Side-chain swaps in a nanobody against a Rhizobiaceae DUF1311 domain-containing protein

The target sequence was: MSESTAATRALIFALLAAPLLAGAQTAHAASFDCNKPDLAADEQAICQTPALNDMDVKMVTTFDLLSGLLAMGARGSLQDQQIAWLTKRGECGADLDCLTTAYVARMADLAKVYDGLQRPQ

The starting nanobody, a 118-residue VHH, was: EVQLVESGGGLVQAGGSLRLSCAASGSISTRLLMRWYRQAPGKQRELVASITSNGDIKYVDSVKGRFTISRDNAENTLYLQMNSLKPEDTAVYYCWDVISYNGADTYWGQGTQVTVSS

The predicted pose of the binder on its target:
């Protein structure tokens, strides 16, 4: 008769453990919404590839900071470059090597813009 | 809220033409990058063409010379002129917009069916 009480306690602990395992499936956070059901091919590949997701977050963060620091003319040039870059990213589709090359190149270009601000005169 | 609405799809015989439209409405500032995608049954959505706010245009190889992307800023409408249609062009066609420079604010239309009979 006491064995049924022990089984009830074990079920309660098993149910509490299941949510913790589901939580290990952390959503990859790009700058755009990775939970949308209808992602474009480039977006889907970025969301599914942790290294690309990380580069997208870094790229957007860097772009946003530089946009806030630049004067109107230089900000406009940065914005034009960003749209051209997004066009190139779309052309990659789901090609991971193409996407990686695009993000590495964009981060290098943004670093050059930042270096221009830091150079003393 | 931005809404994108495609129209102009239909049934057409091979060699025929269709013109798709994508009208944008709602709380929209500037359409920065606009794309046409298409999705055949059982396949992923594939890029067809893109145009930027600066007027830079790109096409995938399979539609070059047959399709023309354009826009009307006054009517806030994106177009896809499709000529010399082939059965392989049969798909649901979607427009897709980016309205933020960082690429985060993106929107899809609901799609319009294009069917090309042989």
């Amino acid at each position: 008769m006491s064995e049924s009480t022990a089984a009830t306690r074990a079920l309660i602990f098993a149910l509490l453990a299941a949510p913790l395992l589901a939580g290990a499936q952390t959503a990859h956070a790009a700058s755009f919404d990775c939970n949308k059901p209808d992602l474009a091919a480039d977006e889907q590949a970025i969301c599914q590839t942790p290294a690309l997701n990380d580069m997208d977050v870094k790229m957007v963060t860097t772009f946003d900071l530089l946009s806030g620091l630049l004067a109107m003319g230089a900000r406009g040039s940065l914005q034009d470059q960003q749209i051209a870059w997004l066009t190139k990213r779309g052309e990659c589709g789901a090609d991971l090597d193409c996407l990686t090359t695009a993000y590495v190149a964009r981060m290098a270009d943004l670093a050059k813009v930042y270096d221009g601000l830091q150079r003393p005169q | 809220e931005v809404q994108l609405v495609e129209s102009g799809g239909g049934l057409v015989q091979a060699g025929g033409s269709l013109r798709l439209s994508c009208a944008a409405s709602g709380s929209i500032s500037t359409r920065l990058l606009m794309r046409w995608y298409r999705q055949a049954p059982g396949k992923q959505r594939e890029l067809v063409a893109s145009i930027t706010s600066n007027g830079d245009i790109k096409y995938v190889d399979s539609v070059k010379g047959r399709f023309t992307i354009s826009r009307d800023n006054a009517e806030n409408t994106l177009y896809l002129q499709m000529n010399s249609l082939k059965p392989e062009d049969t798909a649901v066609y979607y427009c897709w917009d980016v309205i933020s420079y960082n690429g985060a604010d993106t929107y899809w239309g609901q799609g319009t069916q294009v069917t090309v009979s042989s």

The site combined helical target residues, including V60, F63, D64 and a stretch from Q79 to E91, with loop residues such as S31, K36, D38 and A40. All three binder CDRs reached it, as did several framework residues. Numbering runs sequentially along each chain, without an antibody scheme. Structures and binding changes alike came from a model's assessment of each variant, and none was measured. Each round was compared with the reference, the best design up to that point.

In the first round, the binder received R35Y, W96H and T106I, and predicted binding declined. R35 had formed a salt bridge with target D42 and a hydrogen bond to the L86 backbone, W96 had grazed E43, and T106 had made a backbone hydrogen bond to K36. The variant could not be placed reliably, leaving the cause unresolved.

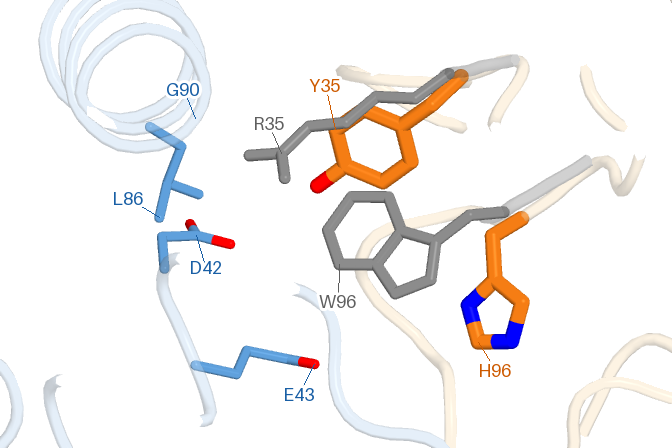
R35Y and W96H overlaid on the earlier pose, with old side chains gray, new ones orange, and target D42, E43, L86 and G90 blue. The close-ups each come from a single predicted structure, whose polar contacts are dashed; the text counts only contacts that most of the models share.

N54R, K58R and N102T together brought a large probable improvement. In CDR2, R54 turned a hydrogen bond to target D80 into a salt bridge, while R58 added a salt bridge to E91 and lay against T87. In CDR3, T102 stayed against V60 and F63 but gave up the hydrogen bond to D64. Binder Y101 gained a backbone hydrogen bond to Q82, and R35 moved away from both D42 and the like-charged R89. Pairing arginines with two acidic residues plausibly helped, although no swap was isolated. This variant became the reference.

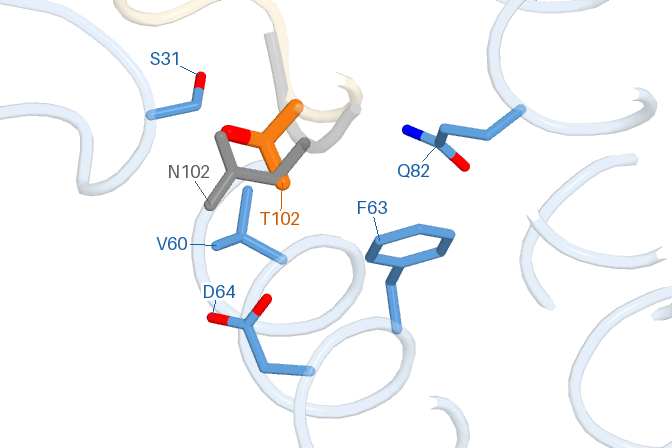
N102T with target S31, V60, F63, D64 and Q82.

The S50N, Y101R and T106Q variant was predicted to bind much more weakly. S50 had only skimmed target T87, but Y101 had rested against F63, Q79 and I83 while hydrogen-bonding to Q79 and Q82, and T106 had bonded to K36. No dependable pose emerged to show which change mattered.

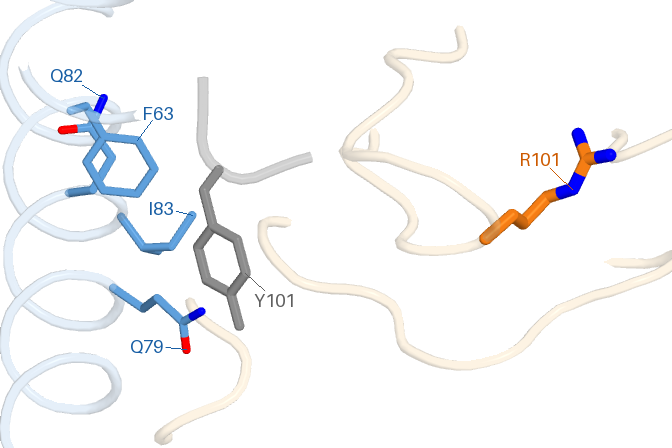
Y101R overlaid on the earlier pose, with target F63, Q79, Q82 and I83.

Introduced together, R35W, R54W and Y101F severely compromised the expected affinity. The tryptophans replaced arginines that had bonded to the target's L86 backbone and D80, and phenylalanine kept the ring at 101 without its hydroxyl. With three polar groups altered and the pose uncertain, the hydroxyl's own contribution remained unknown.

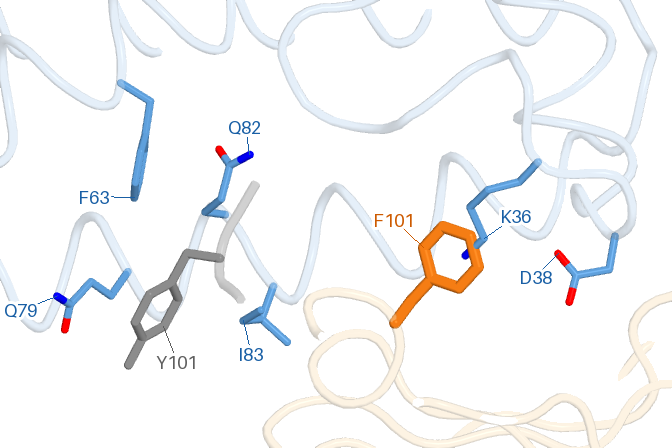
Y101F overlaid on the earlier pose, with target F63, Q79, Q82 and I83 among the residues drawn.

Binding was next modelled for R54Y, T102W and G103L, which hurt it greatly. Tyrosine could not supply a salt bridge to target D80, and the other swaps enlarged two small CDR3 residues near V60, F63 and L86. Crowding was a possible cause, but the model found no convincing arrangement to confirm it.

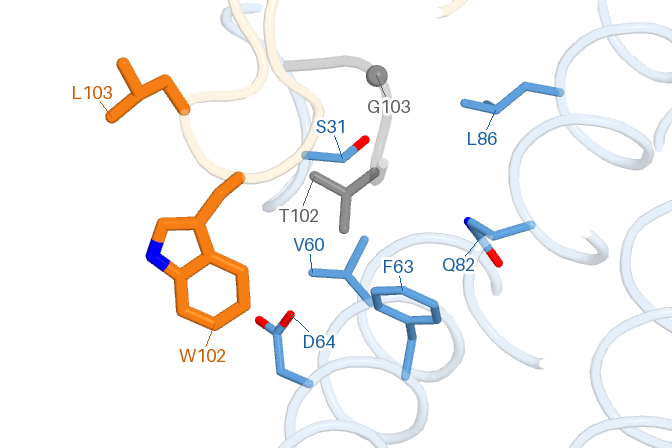
T102W and G103L overlaid on the earlier pose, with target S31, V60, F63, D64, Q82 and L86.

The variant carrying L33H, R54Y and G103T was predicted to be strongly affinity-lowering. It put a polar ring where leucine had lain against target L86 and T87, again removed the charge facing D80, and gave position 103 a branched side chain. Any of these might have explained why it lacked a settled pose.

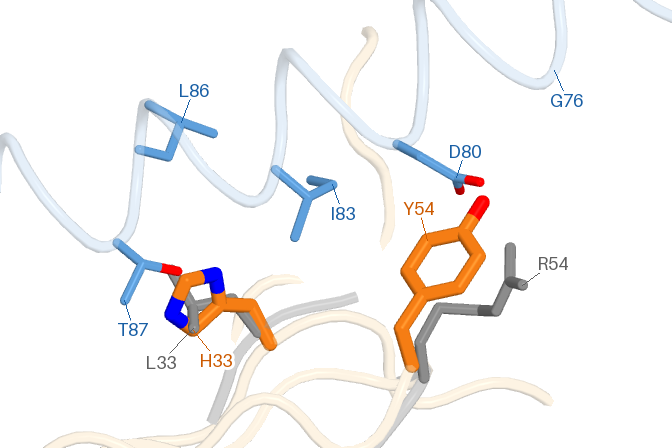
L33H and R54Y overlaid on the earlier pose, with target G76, D80, I83, L86 and T87.

The following round made the swaps R58T, Y101P and T102S, and computed binding fell steeply. Position 58 lost the charge that had paired with target E91, and both CDR3 residues facing F63 shrank. Proline may also have constrained the loop, although the modelled complex was too uncertain to tell.

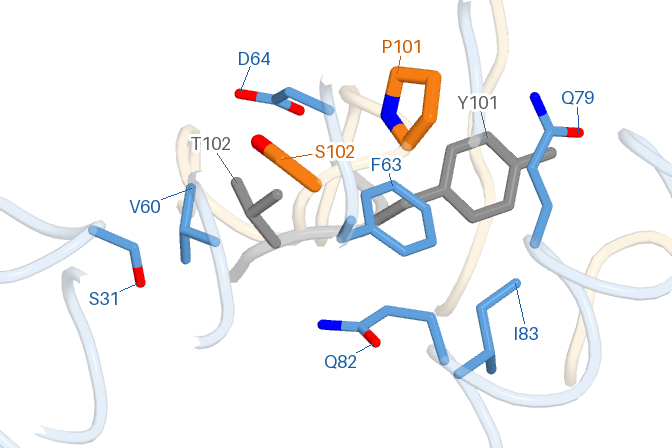
Y101P and T102S with target V60, F63, Q79, Q82 and I83 among the residues drawn.

For L32Y, S100G and Y101N, the verdict was a severe probable impairment. All three original residues had touched target I83, S100 only lightly. The swaps enlarged one, made another more flexible and stripped the ring from the third, and no trustworthy pose remained.

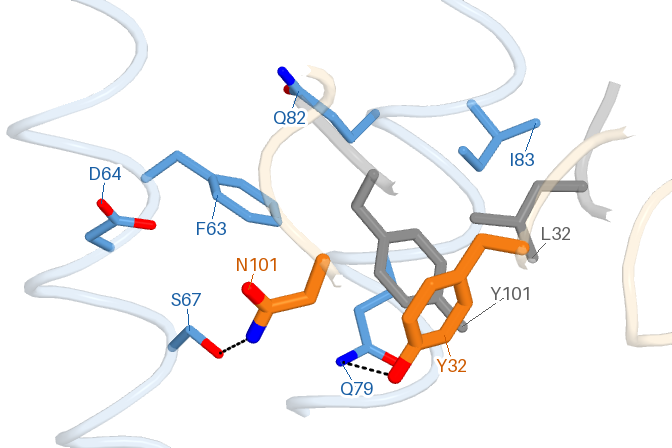
Y101N and L32Y with target F63, D64, S67, Q79, Q82 and I83.

With Y101V alone, the nanobody was expected to bind far more weakly. Its placement became doubtful, so new contacts could not be read. Valine is hydrophobic but short, and presumably could neither span target F63, Q79 and I83 nor replace the tyrosine's hydrogen bond to Q79.

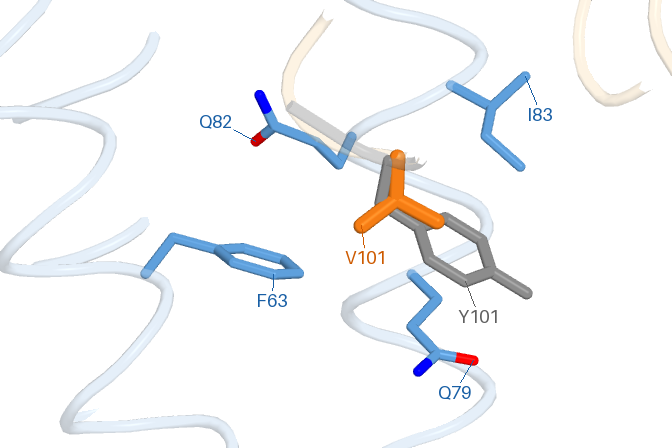
Y101V with target F63, Q79, Q82 and I83.

The single swap R35V sharply reduced predicted affinity. Arginine had donated a hydrogen bond to the target's L86 backbone, whereas valine made no lasting contact. Binder L33 also shifted from L86 to I83, R58 no longer lay against E91, and T106 lost its bond to K36. These scattered changes suggested that R35 helped seat the whole nanobody.

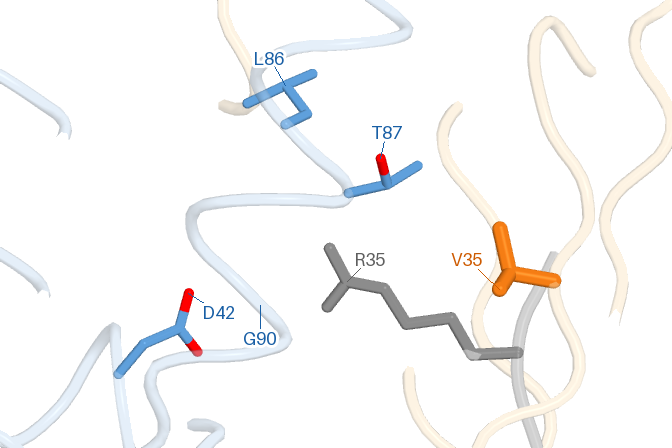
R35V with target D42, L86, T87 and G90.

T102L, also modelled by itself, hurt binding badly. Threonine had fitted against target V60 and F63, yet the more hydrophobic leucine yielded no reliable complex. Since asparagine had also been accommodated here, the position may have needed a compact polar residue, despite its nonpolar neighbours.

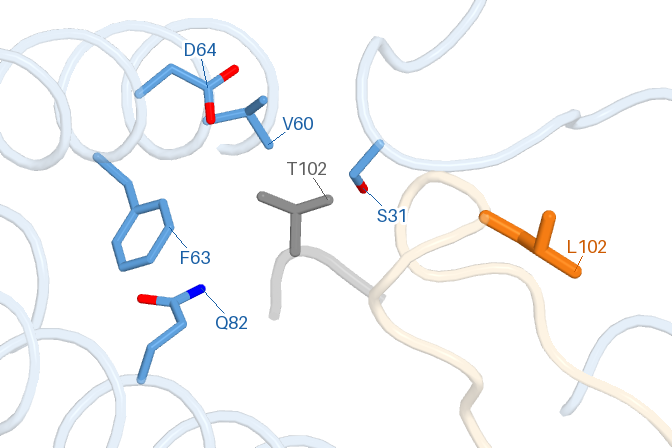
T102L overlaid on the earlier pose, with target S31, V60, F63, D64 and Q82.

The R54T, R58K and A104R variant was affinity-lowering in the model. T54 lost hold of target D80, and K58 kept only T87, leaving E91 unpaired. R104 gave up a backbone hydrogen bond with S31 but formed a salt bridge with D64, and binder R45 formed another with D38. Binder L33 and W108 each lost some packing. The new charge pairs apparently did not offset the losses.

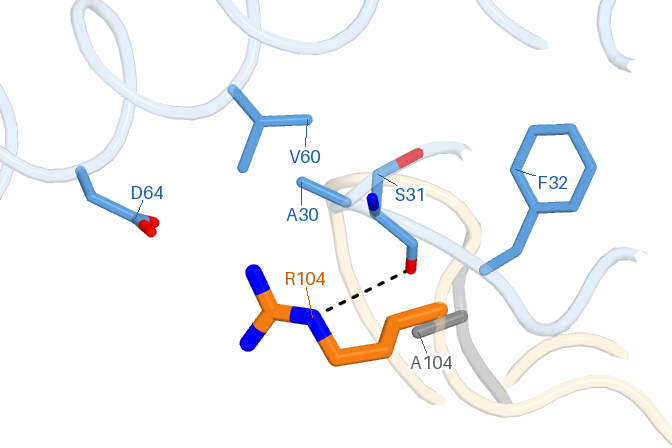
A104R with target A30, S31, F32, V60 and D64.

The next change was T106K, and the predicted outcome was a large decline. Threonine had hydrogen-bonded to target K36, so the swap put a long, positive side chain near another lysine. Repulsion was a reasonable inference, although the variant's pose was not dependable and the neutral replacements tried earlier had appeared only in combinations.

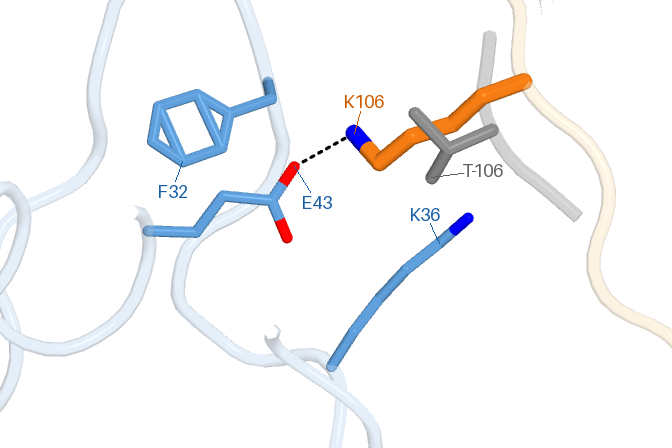
T106K with target F32, K36 and E43.

Y101R on its own was a probable impairment, and a large one. Arginine offered length and hydrogen-bond donors, but no aromatic ring to set against target F63 and I83, and the binder found no secure position. Together with Y101V, this suggested that neither reach nor hydrophobicity alone could replace tyrosine.

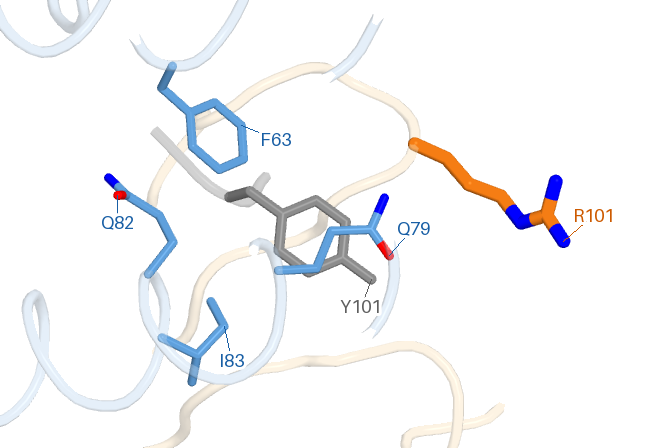
Y101R overlaid on the earlier pose, with target F63, Q79, Q82 and I83.

The L32F variant was predicted to bind more weakly. The binder's new phenylalanine still met target I83, but Y101 lost its backbone hydrogen bond to Q82. The larger ring may have nudged the nearby CDR3 loop.

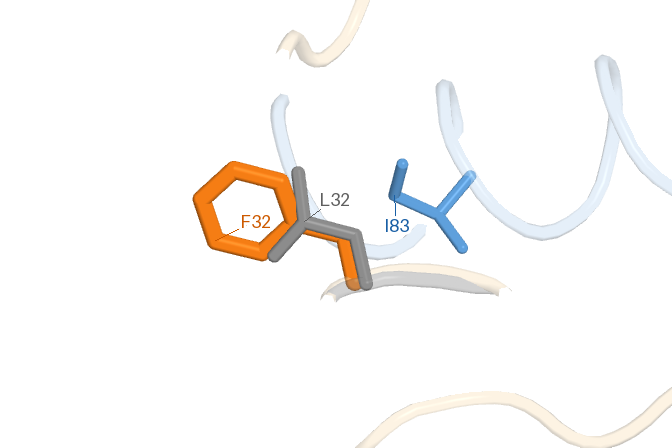
Binder swap L32F with target I83.

Introducing L33Y, S50T and A104R left the computed affinity heavily compromised. All three side chains grew, at positions that had faced target L86 and T87, T87, and S31, respectively. Crowding around T87 was conceivable, but without a credible pose the contacts gave no explanation.

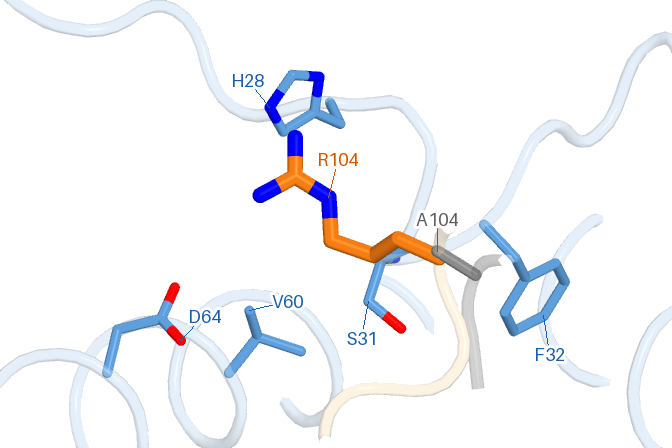
A104R with target H28, S31, F32, V60 and D64.

Binding was then evaluated for S53N, which helped according to the model. Serine had made no consistent contact, while asparagine just reached target I83. So light a touch hardly explained the gain, and an effect on CDR2 shape was possible. S53N was carried into the new reference.

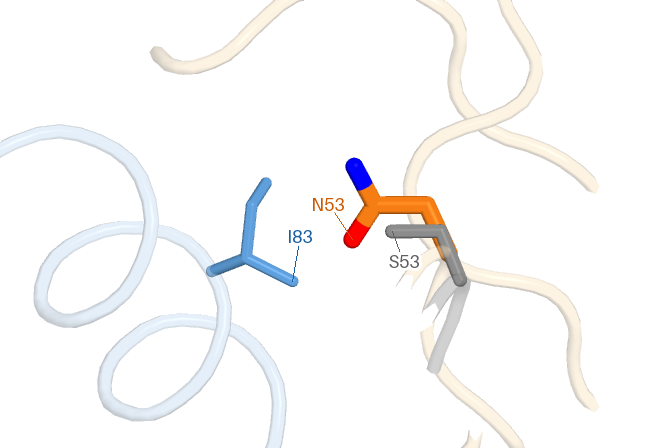
S53N with target I83.

The I57T, V98L and A104R variant was predicted to be affinity-enhancing. Position 57 stayed clear of the target, L98 newly brushed I83 and L86, and R104 skimmed S31 and F32 as alanine had, without its earlier salt bridge to D64. Leucine may have filled a little space against the helix, but no swap could be credited separately. All three joined the reference.

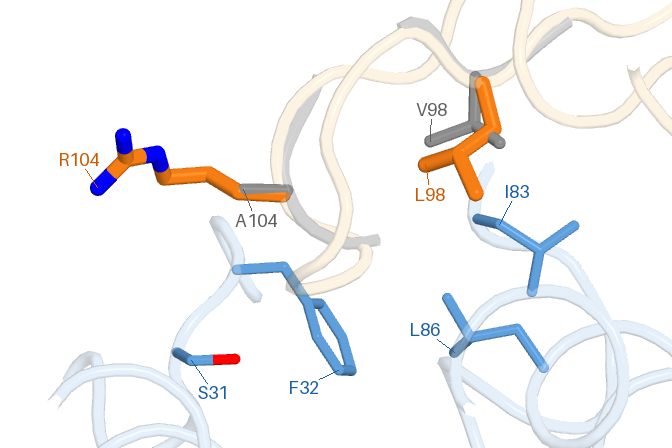
A104R and V98L with target S31, F32, I83 and L86.

The swaps L32I, R35K and R54K produced a large decline in predicted binding. I32 still lay against target I83 and K54 still paired with D80, but K35 lost the hydrogen bond to the L86 backbone and merely grazed G90. This pointed to position 35, in agreement with R35V, although the other swaps may have contributed.

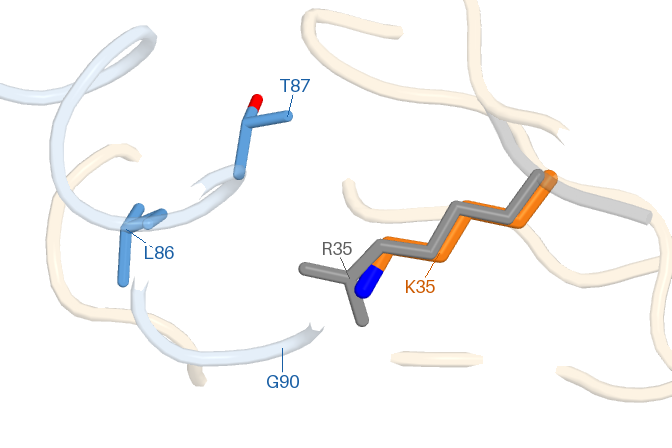
R35K with target L86, T87 and G90.

The best design overall combined S53N, N54R, I57T, K58R, V98L, N102T and A104R. It was predicted to bind far better than the starting nanobody, with a confidently modelled interface.

Its sequence was: EVQLVESGGGLVQAGGSLRLSCAASGSISTRLLMRWYRQAPGKQRELVASITNRGDTRYVDSVKGRFTISRDNAENTLYLQMNSLKPEDTAVYYCWDLISYTGRDTYWGQGTQVTVSS

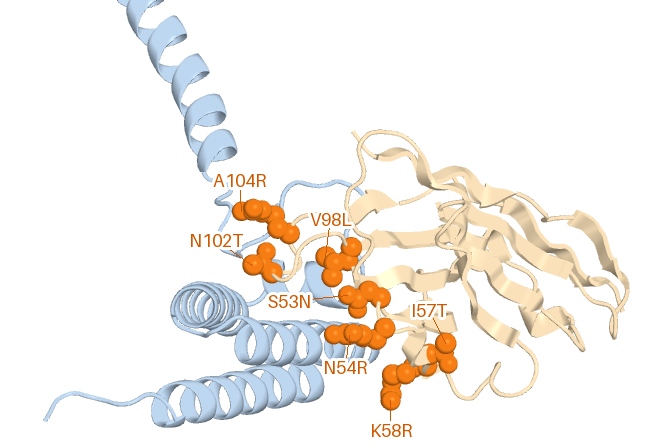
The final complex, with the target pale blue, the binder pale orange, and side chains that differ from the start as orange spheres.

Against this target, the predictions favored tyrosine at binder position 101, covering target F63, Q79 and I83 and hydrogen-bonding to Q79 and Q82, with a compact threonine at 102 against V60. They favored arginine at 35 to reach the L86 backbone and threonine at 106 to bond with K36. Arginines at 54 and 58 suited the acidic D80 and E91, although these were only tested in combinations. Leucines at 32 and 33 suited the surface formed by I83, L86 and T87, and asparagine at 53 helped at its edge. Binder T52 and the framework residues Y37, L47 and W108 completed the interface but were never varied. The predictions disfavored replacing Y101 or R35, enlarging positions 32 or 102, and placing a positive charge at 106 beside the target's K36.